# Side-chain substitutions in a nanobody against a STAS domain protein

The target was a STAS domain-containing protein from unclassified Acidobacteriota.

Target sequence: MTNIGIKERRVEGVTILDADGQGRICLRFGASTVPLPKAVQSLLEEGQNHILLNLAGVTYIDADGLLELVSTWITLNENGGQIKVVHLTPKLRELMANTKVLTLFEVYENESQAVDSFGNCTFATAQ

Starting nanobody, numbered sequentially rather than by an antibody scheme: QVQLVESGGGLVQPGRSLRLSCAASGYIPAILRMAWYRQAPGKQRELVASIDIFGTTDYADSVKGRFTISRDNGKNTVYLQMNSLKPEDTAVYYCNVNRNSYWGQGTQVTVSS

This is the structural model for those sequences.
């Protein structure tokens, strides 16, 4: 069983999750196989409520992975957080559109634009 | 607010059939998996059947060949056709959407010997 690996980094108050891997079955987070919704619950508990999911390295997500994306969106939306997506491959965009998962996410082609969309830059520079 | 409403339960004699249906009201962001679970008195809740958005189905061994899950494309409705009912099928049947996200209130199925 193979999983999509996720690496975490921070940019201007946004937690960026870089998904990469050979995984075809589901999304997982970190070195351990923590389901993405649970990993995001932990991030929320740490005060990280602006999440950017980078899918540049992902060409396929199965039904369980799509469920994890939807569950992650629900968790954040219900707890005052936001999740957005950058770098969808054409094949993955089609899959997410056909399953209606795409409608949940704002999708950006540029990481800087995605980060700025959370509004974090305005208070960090001016005040 | 999302509500899942089961219908079609009731009392039937062994060997007969029932058809359960479950309709979602309200907005569910994406319906990727629909399922039926059941719980008999004193027993743990168990998966009976599931169907995902790609049409892939899964059944408990105890119901294979007798029960059929289906969903209505374009509607938020899932069905469970229960044939050749046995007394051991007696339980409260629950509709479920997206694994742990949404649950119905349950409908009683009683198969009297």
């Amino acid at each position: 069983m193979t999983n999509i690996g996720i690496k975490e980094r921070r940019v201007e108050g946004v937690t960026i999750l870089d998904a990469d891997g050979q995984g075809r079955i589901c999304l997982r987070f970190g070195a351990s196989t923590v389901p993405l919704p649970k990993a995001v619950q932990s991030l929320l508990e740490e005060g990280q409520n602006h999440i950017l999911l980078n899918l540049a390295g992902v060409t396929y997500i199965d039904a369980d992975g799509l469920l994890e994306l939807v569950s992650t969106w629900i968790t954040l939306n219900e707890n005052g957080g936001q999740i957005k997506v950058v770098h969808l491959t054409p094949k993955l965009r089609e899959l997410m559109a056909n399953t209606k998962v795409l409608t949940l996410f704002e999708v950006y082609e540029n990481e800087s634009q995605a980060v700025d969309s959370f509004g974090n830059c305005t208070f960090a520079t001016a005040q | 607010q999302v509500q899942l409403v089961e219908s079609g339960g009731g009392l039937v004699q062994p060997g007969r059939s029932l058809r359960l249906s479950c309709a979602a009201s309200g907005y569910i962001p994406a319906i990727l998996r629909m399922a039926w679970y059941r719980q008999a008195p004193g027993k743990q809740r168990e998966l009976v059947a599931s169907i995902d958005i790609f049409g892939t189905t899964d059944y408990a061994d105890s119901v294979k060949g007798r029960f059929t899950i289906s969903r209505d494309n374009g509607k938020n409705t899932v069905y469970l056709q229960m044939n050749s009912l046995k007394p051991e099928d007696t339980a409260v049947y629950y509709c479920n959407v997206n694994r742990n996200s949404y649950w119905g209130q349950g409908t009683q199925v009683t198969v009297s010997s």

All structures and effects on binding described here were computed, and however reasonable they seem, none was measured.

## The three loops and the target helix from A63 to I74

The first step, S101→N in CDR3, was expected to leave binding about the same. The serine had only grazed target S71 and I74, whereas the longer asparagine donated or accepted a hydrogen bond with S71. A bond near the rim of an interface competes with water, which may be why it brought no clear gain. The starting design remained the reference, the best design so far.

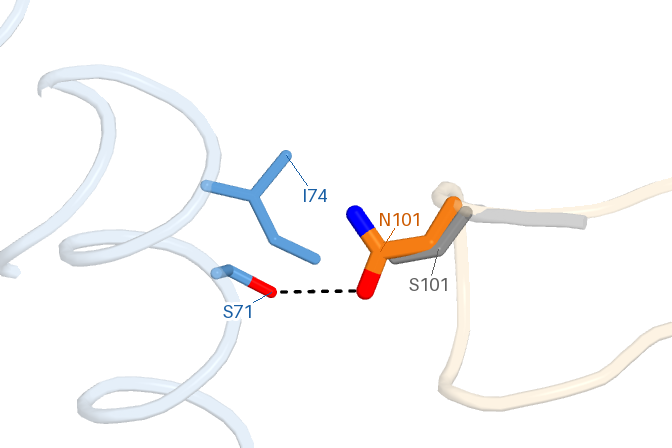
S101→N beside target S71 and I74, with the old side chain in gray, the new one in orange and target residues in blue. The close-ups each come from a single predicted structure, whose polar contacts are dashed; the text goes by what most predictions agree on, which may be fewer bonds.

The next step combined L32→D in CDR1 with I53→F in CDR2, and the variant was expected to be a much weaker binder. Binder L32 had rested against target L66, L67, V70 and V101, and I53 against target T99. Afterwards no reliable bound arrangement emerged. Burying a carboxylate among aliphatic side chains is costly, but the bulkier phenylalanine could also have contributed. Neither substitution was kept.

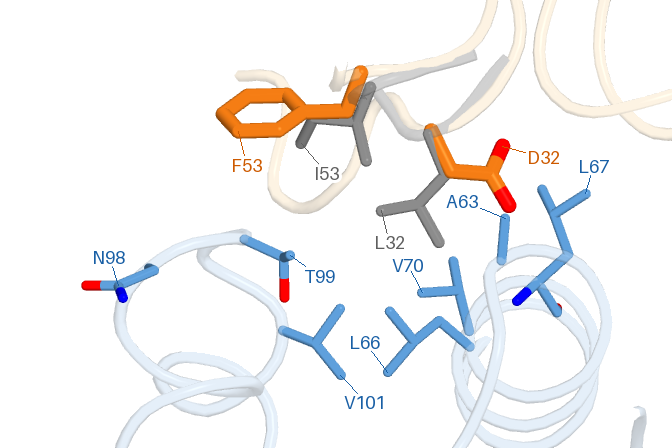
L32→D and I53→F laid onto the earlier design's pose, near target L66, L67, V70, T99 and V101.

With F54→I in CDR2, the nanobody was expected to bind far more weakly. The phenylalanine had contacted target A63, L66, L95 and T99, and the isoleucine variant could not be placed with confidence. Although still hydrophobic, the shorter, branched side chain probably could not span these residues as the ring had.

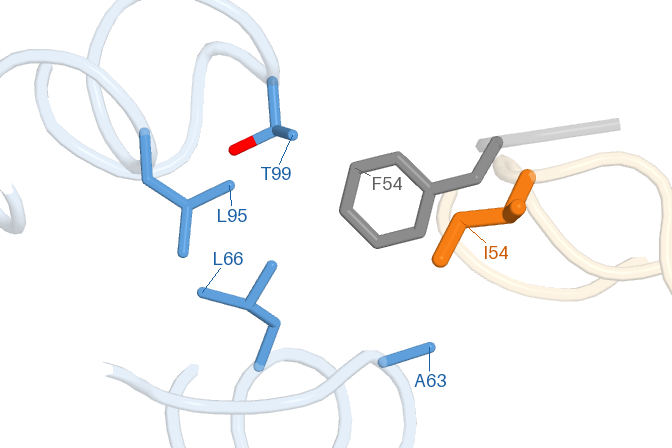
F54→I with target A63, L66, L95 and T99.

N98→R in CDR3 gave what was expected to be a much weaker binder. The binder's asparagine had lain against target L67, and with arginine the model found no dependable pose. A long, charged side chain may have been hard to accommodate beside that leucine.

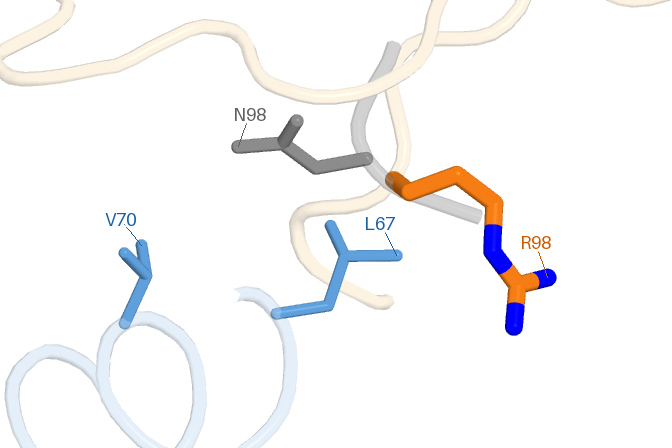
N98→R laid onto the earlier design's pose, near target L67 and V70.

For S101→A, the prediction was essentially unchanged binding, and the reference stood. Alanine made no persistent contact in place of the serine's faint ones with target S71 and I74, suggesting that the hydroxyl had contributed little.

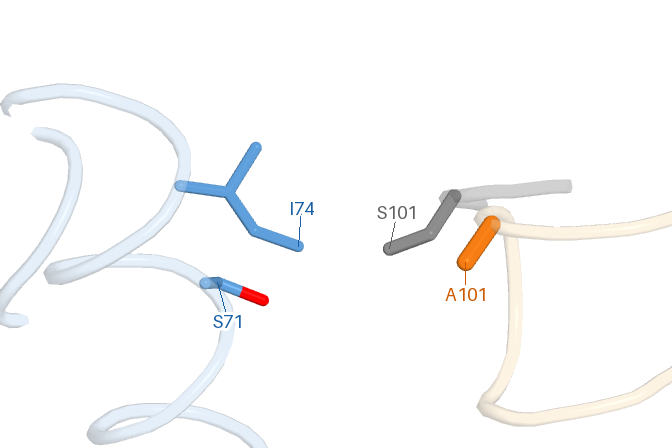
S101→A beside target S71 and I74.

L32→Y was expected to make the nanobody a far weaker binder. The leucine's contacts with target L66, L67, V70 and V101 gave way to an uncertain pose. Because this substitution was made alone, it showed that position 32 was sensitive even without an added charge. The site seemed to suit a compact aliphatic group better than a long ring ending in a hydroxyl.

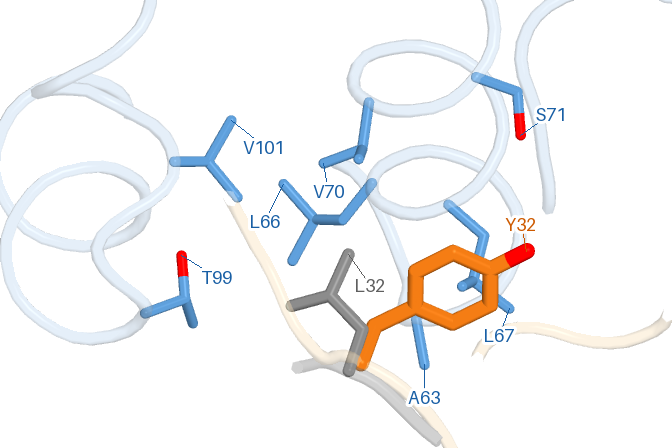
L32→Y laid onto the earlier design's pose, near target L66, L67, V70 and V101.

## CDR2 and neighboring positions in the other loops

The variant carrying I53→V was expected to be a stronger binder, and it became the reference. Valine lay against target T99 just as isoleucine had, so the contacts did not explain the gain. Possibly a side chain one carbon smaller let the loop settle more comfortably.

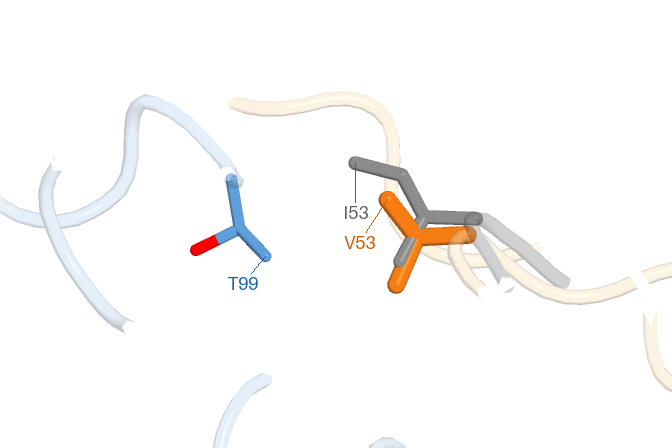
I53→V beside target T99.

On this background, F54→L was expected to weaken binding greatly. Leucine still touched target A63 and picked up D62, but it lost L66, L95 and T99. A new contact between binder P29 and target W73 did not compensate. As with isoleucine, hydrophobicity alone appeared insufficient without the reach and flat shape of the ring.

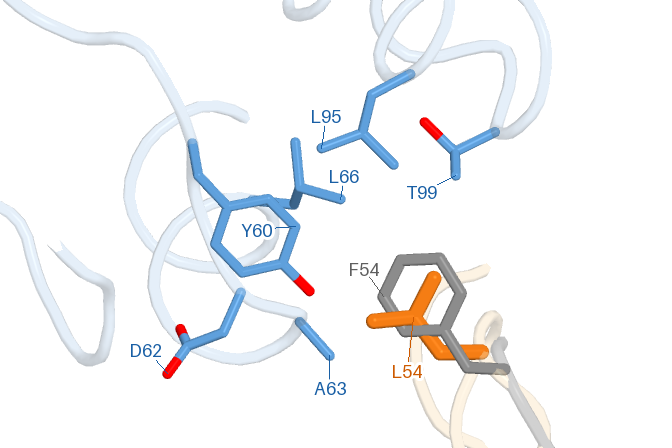
F54→L with target D62, A63, L66, L95 and T99.

Two CDR1 substitutions, A30→L and L32→K, together produced an expected binder far weaker than the reference. Binder A30 had touched target V101, next to the hydrophobic patch covered by L32, and the variant had no trustworthy pose. Lysine may have brought a charge into that patch, or leucine may have crowded position 30. The step could not separate these possibilities.

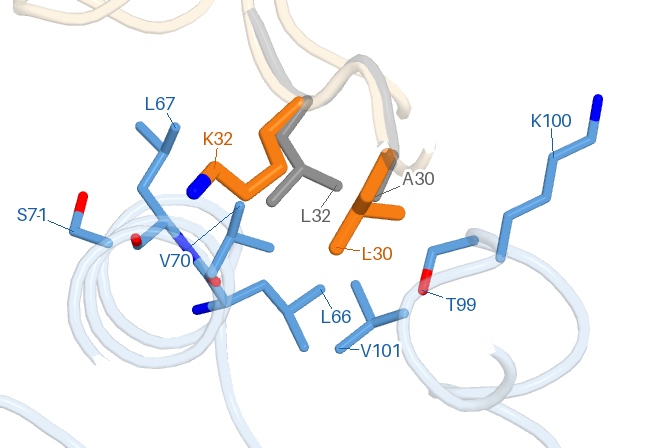
A30→L and L32→K laid onto the earlier design's pose, near target L66, L67, V70 and V101.

Pairing T57→L in CDR2 with S101→M in CDR3 yielded a design expected to be a stronger binder, and both were carried into the new reference. Position 57 made no lasting target contact with either side chain. Binder S101 had none in the preceding reference, but methionine reached target V70 and S71. Its long, flexible, nonpolar chain could plausibly cover helix surface that serine, alanine and asparagine had left open. However, neither substitution was tested alone, so the gain belonged to the pair.

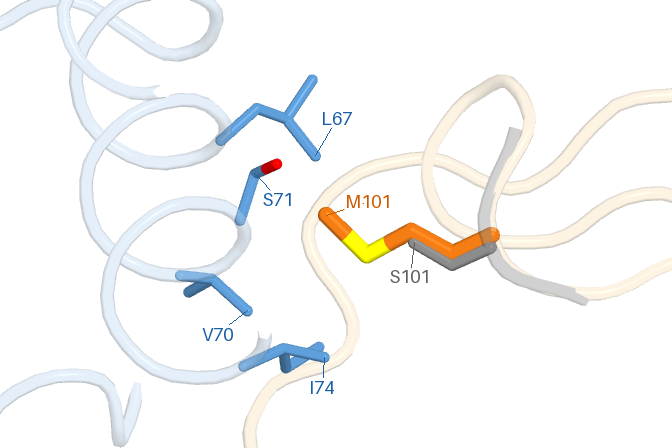
S101→M beside target L67, V70, S71 and I74.

V53→F together with Y102→E in CDR3 was expected to give a much weaker binder. Phenylalanine kept the contact with target T99, while glutamate lost the tyrosine's slight touch on target I74. Elsewhere, binder L32 gained target T99 and binder M101 left target V70 and S71, hinting that the interface had shifted. Bulk at position 53 would fit the earlier preference for valine, but the new charge at 102 could equally have been responsible.

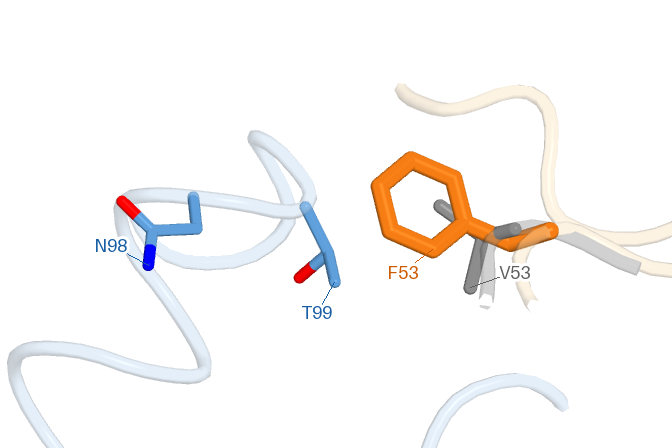
V53→F beside target N98 and T99.

After F54→R, predicted binding was again far weaker. No convincing pose replaced the ring's contacts with target A63, L66, L95 and T99. Arginine had ample length, but its charged tip was presumably a poor match for this largely nonpolar surface.

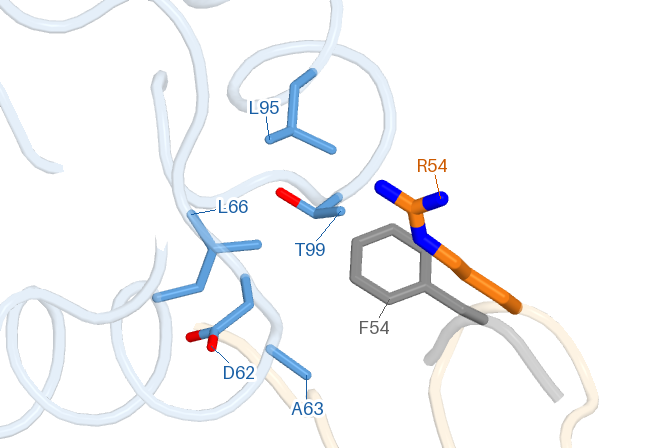
F54→R with target D62, A63, L66, L95 and T99.

## CDR1 and CDR3 around target L67 and L104

A30→V was expected to be neither a stronger nor a weaker binder to any clear degree, and it was not retained. Alanine had touched only target V101, whereas valine also reached V70, K100 and L104. At the same time, binder P29 lost target L104. The added packing may have been offset by displacement of its neighbor, so a wider set of contacts did not mean a better design.

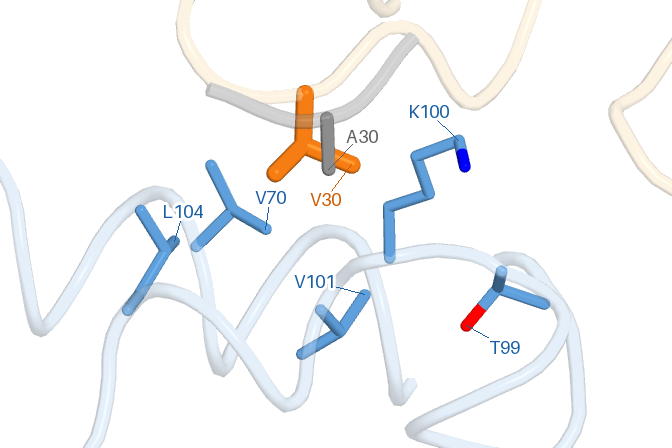
A30→V with target V70, K100, V101 and L104.

R33→F in CDR1 gave a nanobody expected to be a stronger binder, which took over as the reference. Arginine had only brushed target L67, while phenylalanine lay against A63, D64 and L67. Binder P29 gained target I74 and binder M101 gained target L67, although L32 and M101 both lost target V70. The rigid ring probably covered this part of the helix more effectively than a flexible, charged chain. Despite the nearby acidic D64, the arginine had formed no salt bridge that could be lost.

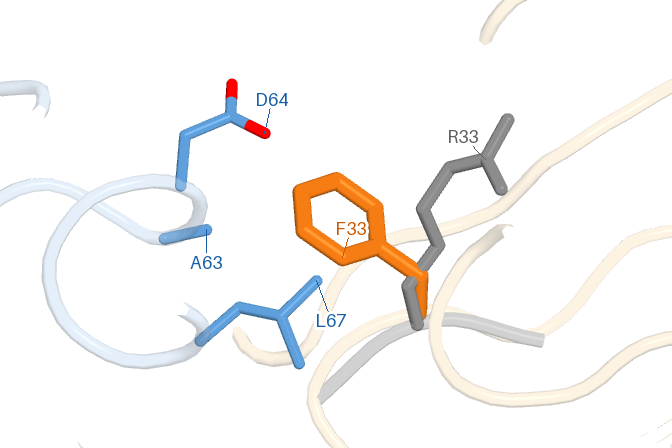
R33→F with target A63, D64 and L67.

With N98→S, a much weaker binder was expected. The binder's asparagine had sat firmly against target L67, which serine hardly reached. Since the larger arginine had also fared badly, the position appeared to need a side chain close to asparagine in size. The amide might also have supported the shape of CDR3, though the target contacts could not show this.

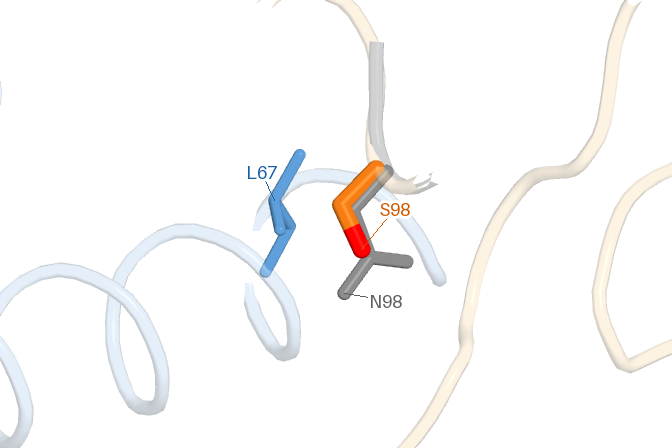
N98→S beside target L67.

The combination of L32→R in CDR1 and R99→L in CDR3 was expected to bind far more weakly. Binder L32 had covered target L66, L67 and V101, and binder R99 had formed a salt bridge with target D64 while leaning on L67. The variant could not be positioned reliably. It both put a charge at a hydrophobic site and removed the partner of an acidic residue, and either could have accounted for the loss.

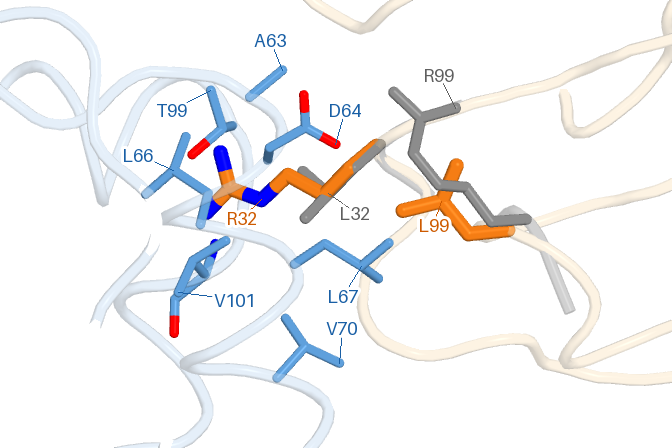
L32→R and R99→L laid onto the earlier design's pose, near target D64, L66, L67 and V101.

Y27→W in CDR1 left the expected binding strength about where it was, and the reference was unchanged. Tyrosine had skimmed target L104, whereas the larger indole lay against both W73 and L104, and binder P29 gained target V70. These extra contacts did not explain the lack of improvement, although packing at the periphery may simply have counted for little.

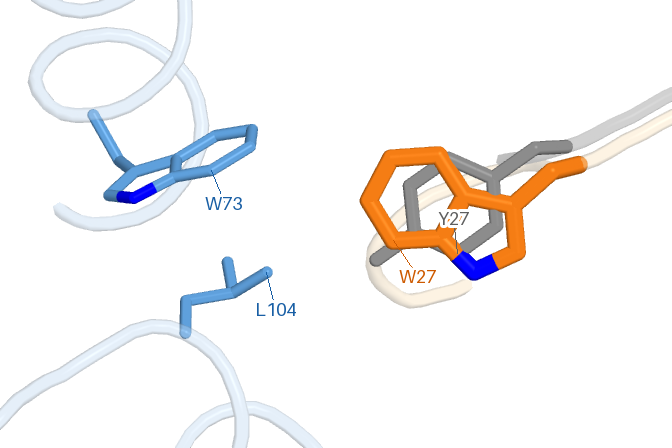
Y27→W with target W73 and L104.

## The interface as a whole

The best design carried R33→F, I53→V, T57→L and S101→M. It was expected to be a far stronger binder than the starting nanobody, and its interface was modelled with confidence.

Its sequence was: QVQLVESGGGLVQPGRSLRLSCAASGYIPAILFMAWYRQAPGKQRELVASIDVFGTLDYADSVKGRFTISRDNGKNTVYLQMNSLKPEDTAVYYCNVNRNMYWGQGTQVTVSS

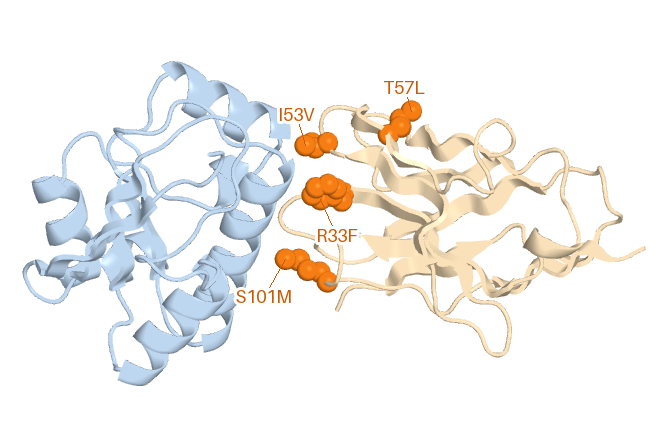
The whole final complex, with the target in pale blue, the binder in pale orange and side chains that differ from the start as orange spheres.

The predictions favored close, mostly nonpolar coverage of the target helix from A63 to I74 and of the adjoining L95, T99, V101 and L104. Binder positions 32 and 54 appeared central, with leucine at 32 meeting target L66, L67 and V101, and phenylalanine at 54 spanning A63, L66, L95 and T99. Target L67 was further enclosed by an aromatic ring at binder position 33, asparagine at 98, arginine at 99 and methionine at 101. That arginine also supplied the salt bridge to target D64, although its value was never isolated.

Around this core, the predictions favored valine over isoleucine at binder position 53, and a small side chain sufficed at 30. Binder P29 covered target W73, I74 and L104, and D52 lay against target A63. Methionine at 101, which also reached target S71 and I74, was favored only as tested, alongside leucine at 57.

The changes to avoid, on these predictions, were aliphatic or charged replacements of F54, tyrosine at 32, and a much larger or a smaller residue at 98. Charge at 32 and phenylalanine at 53 were also suspect, though both occurred only in paired substitutions. Extra bulk at 27 or 30 offered no clear predicted benefit, so the target appeared to reward a close fit at the center more than added contact at the edge.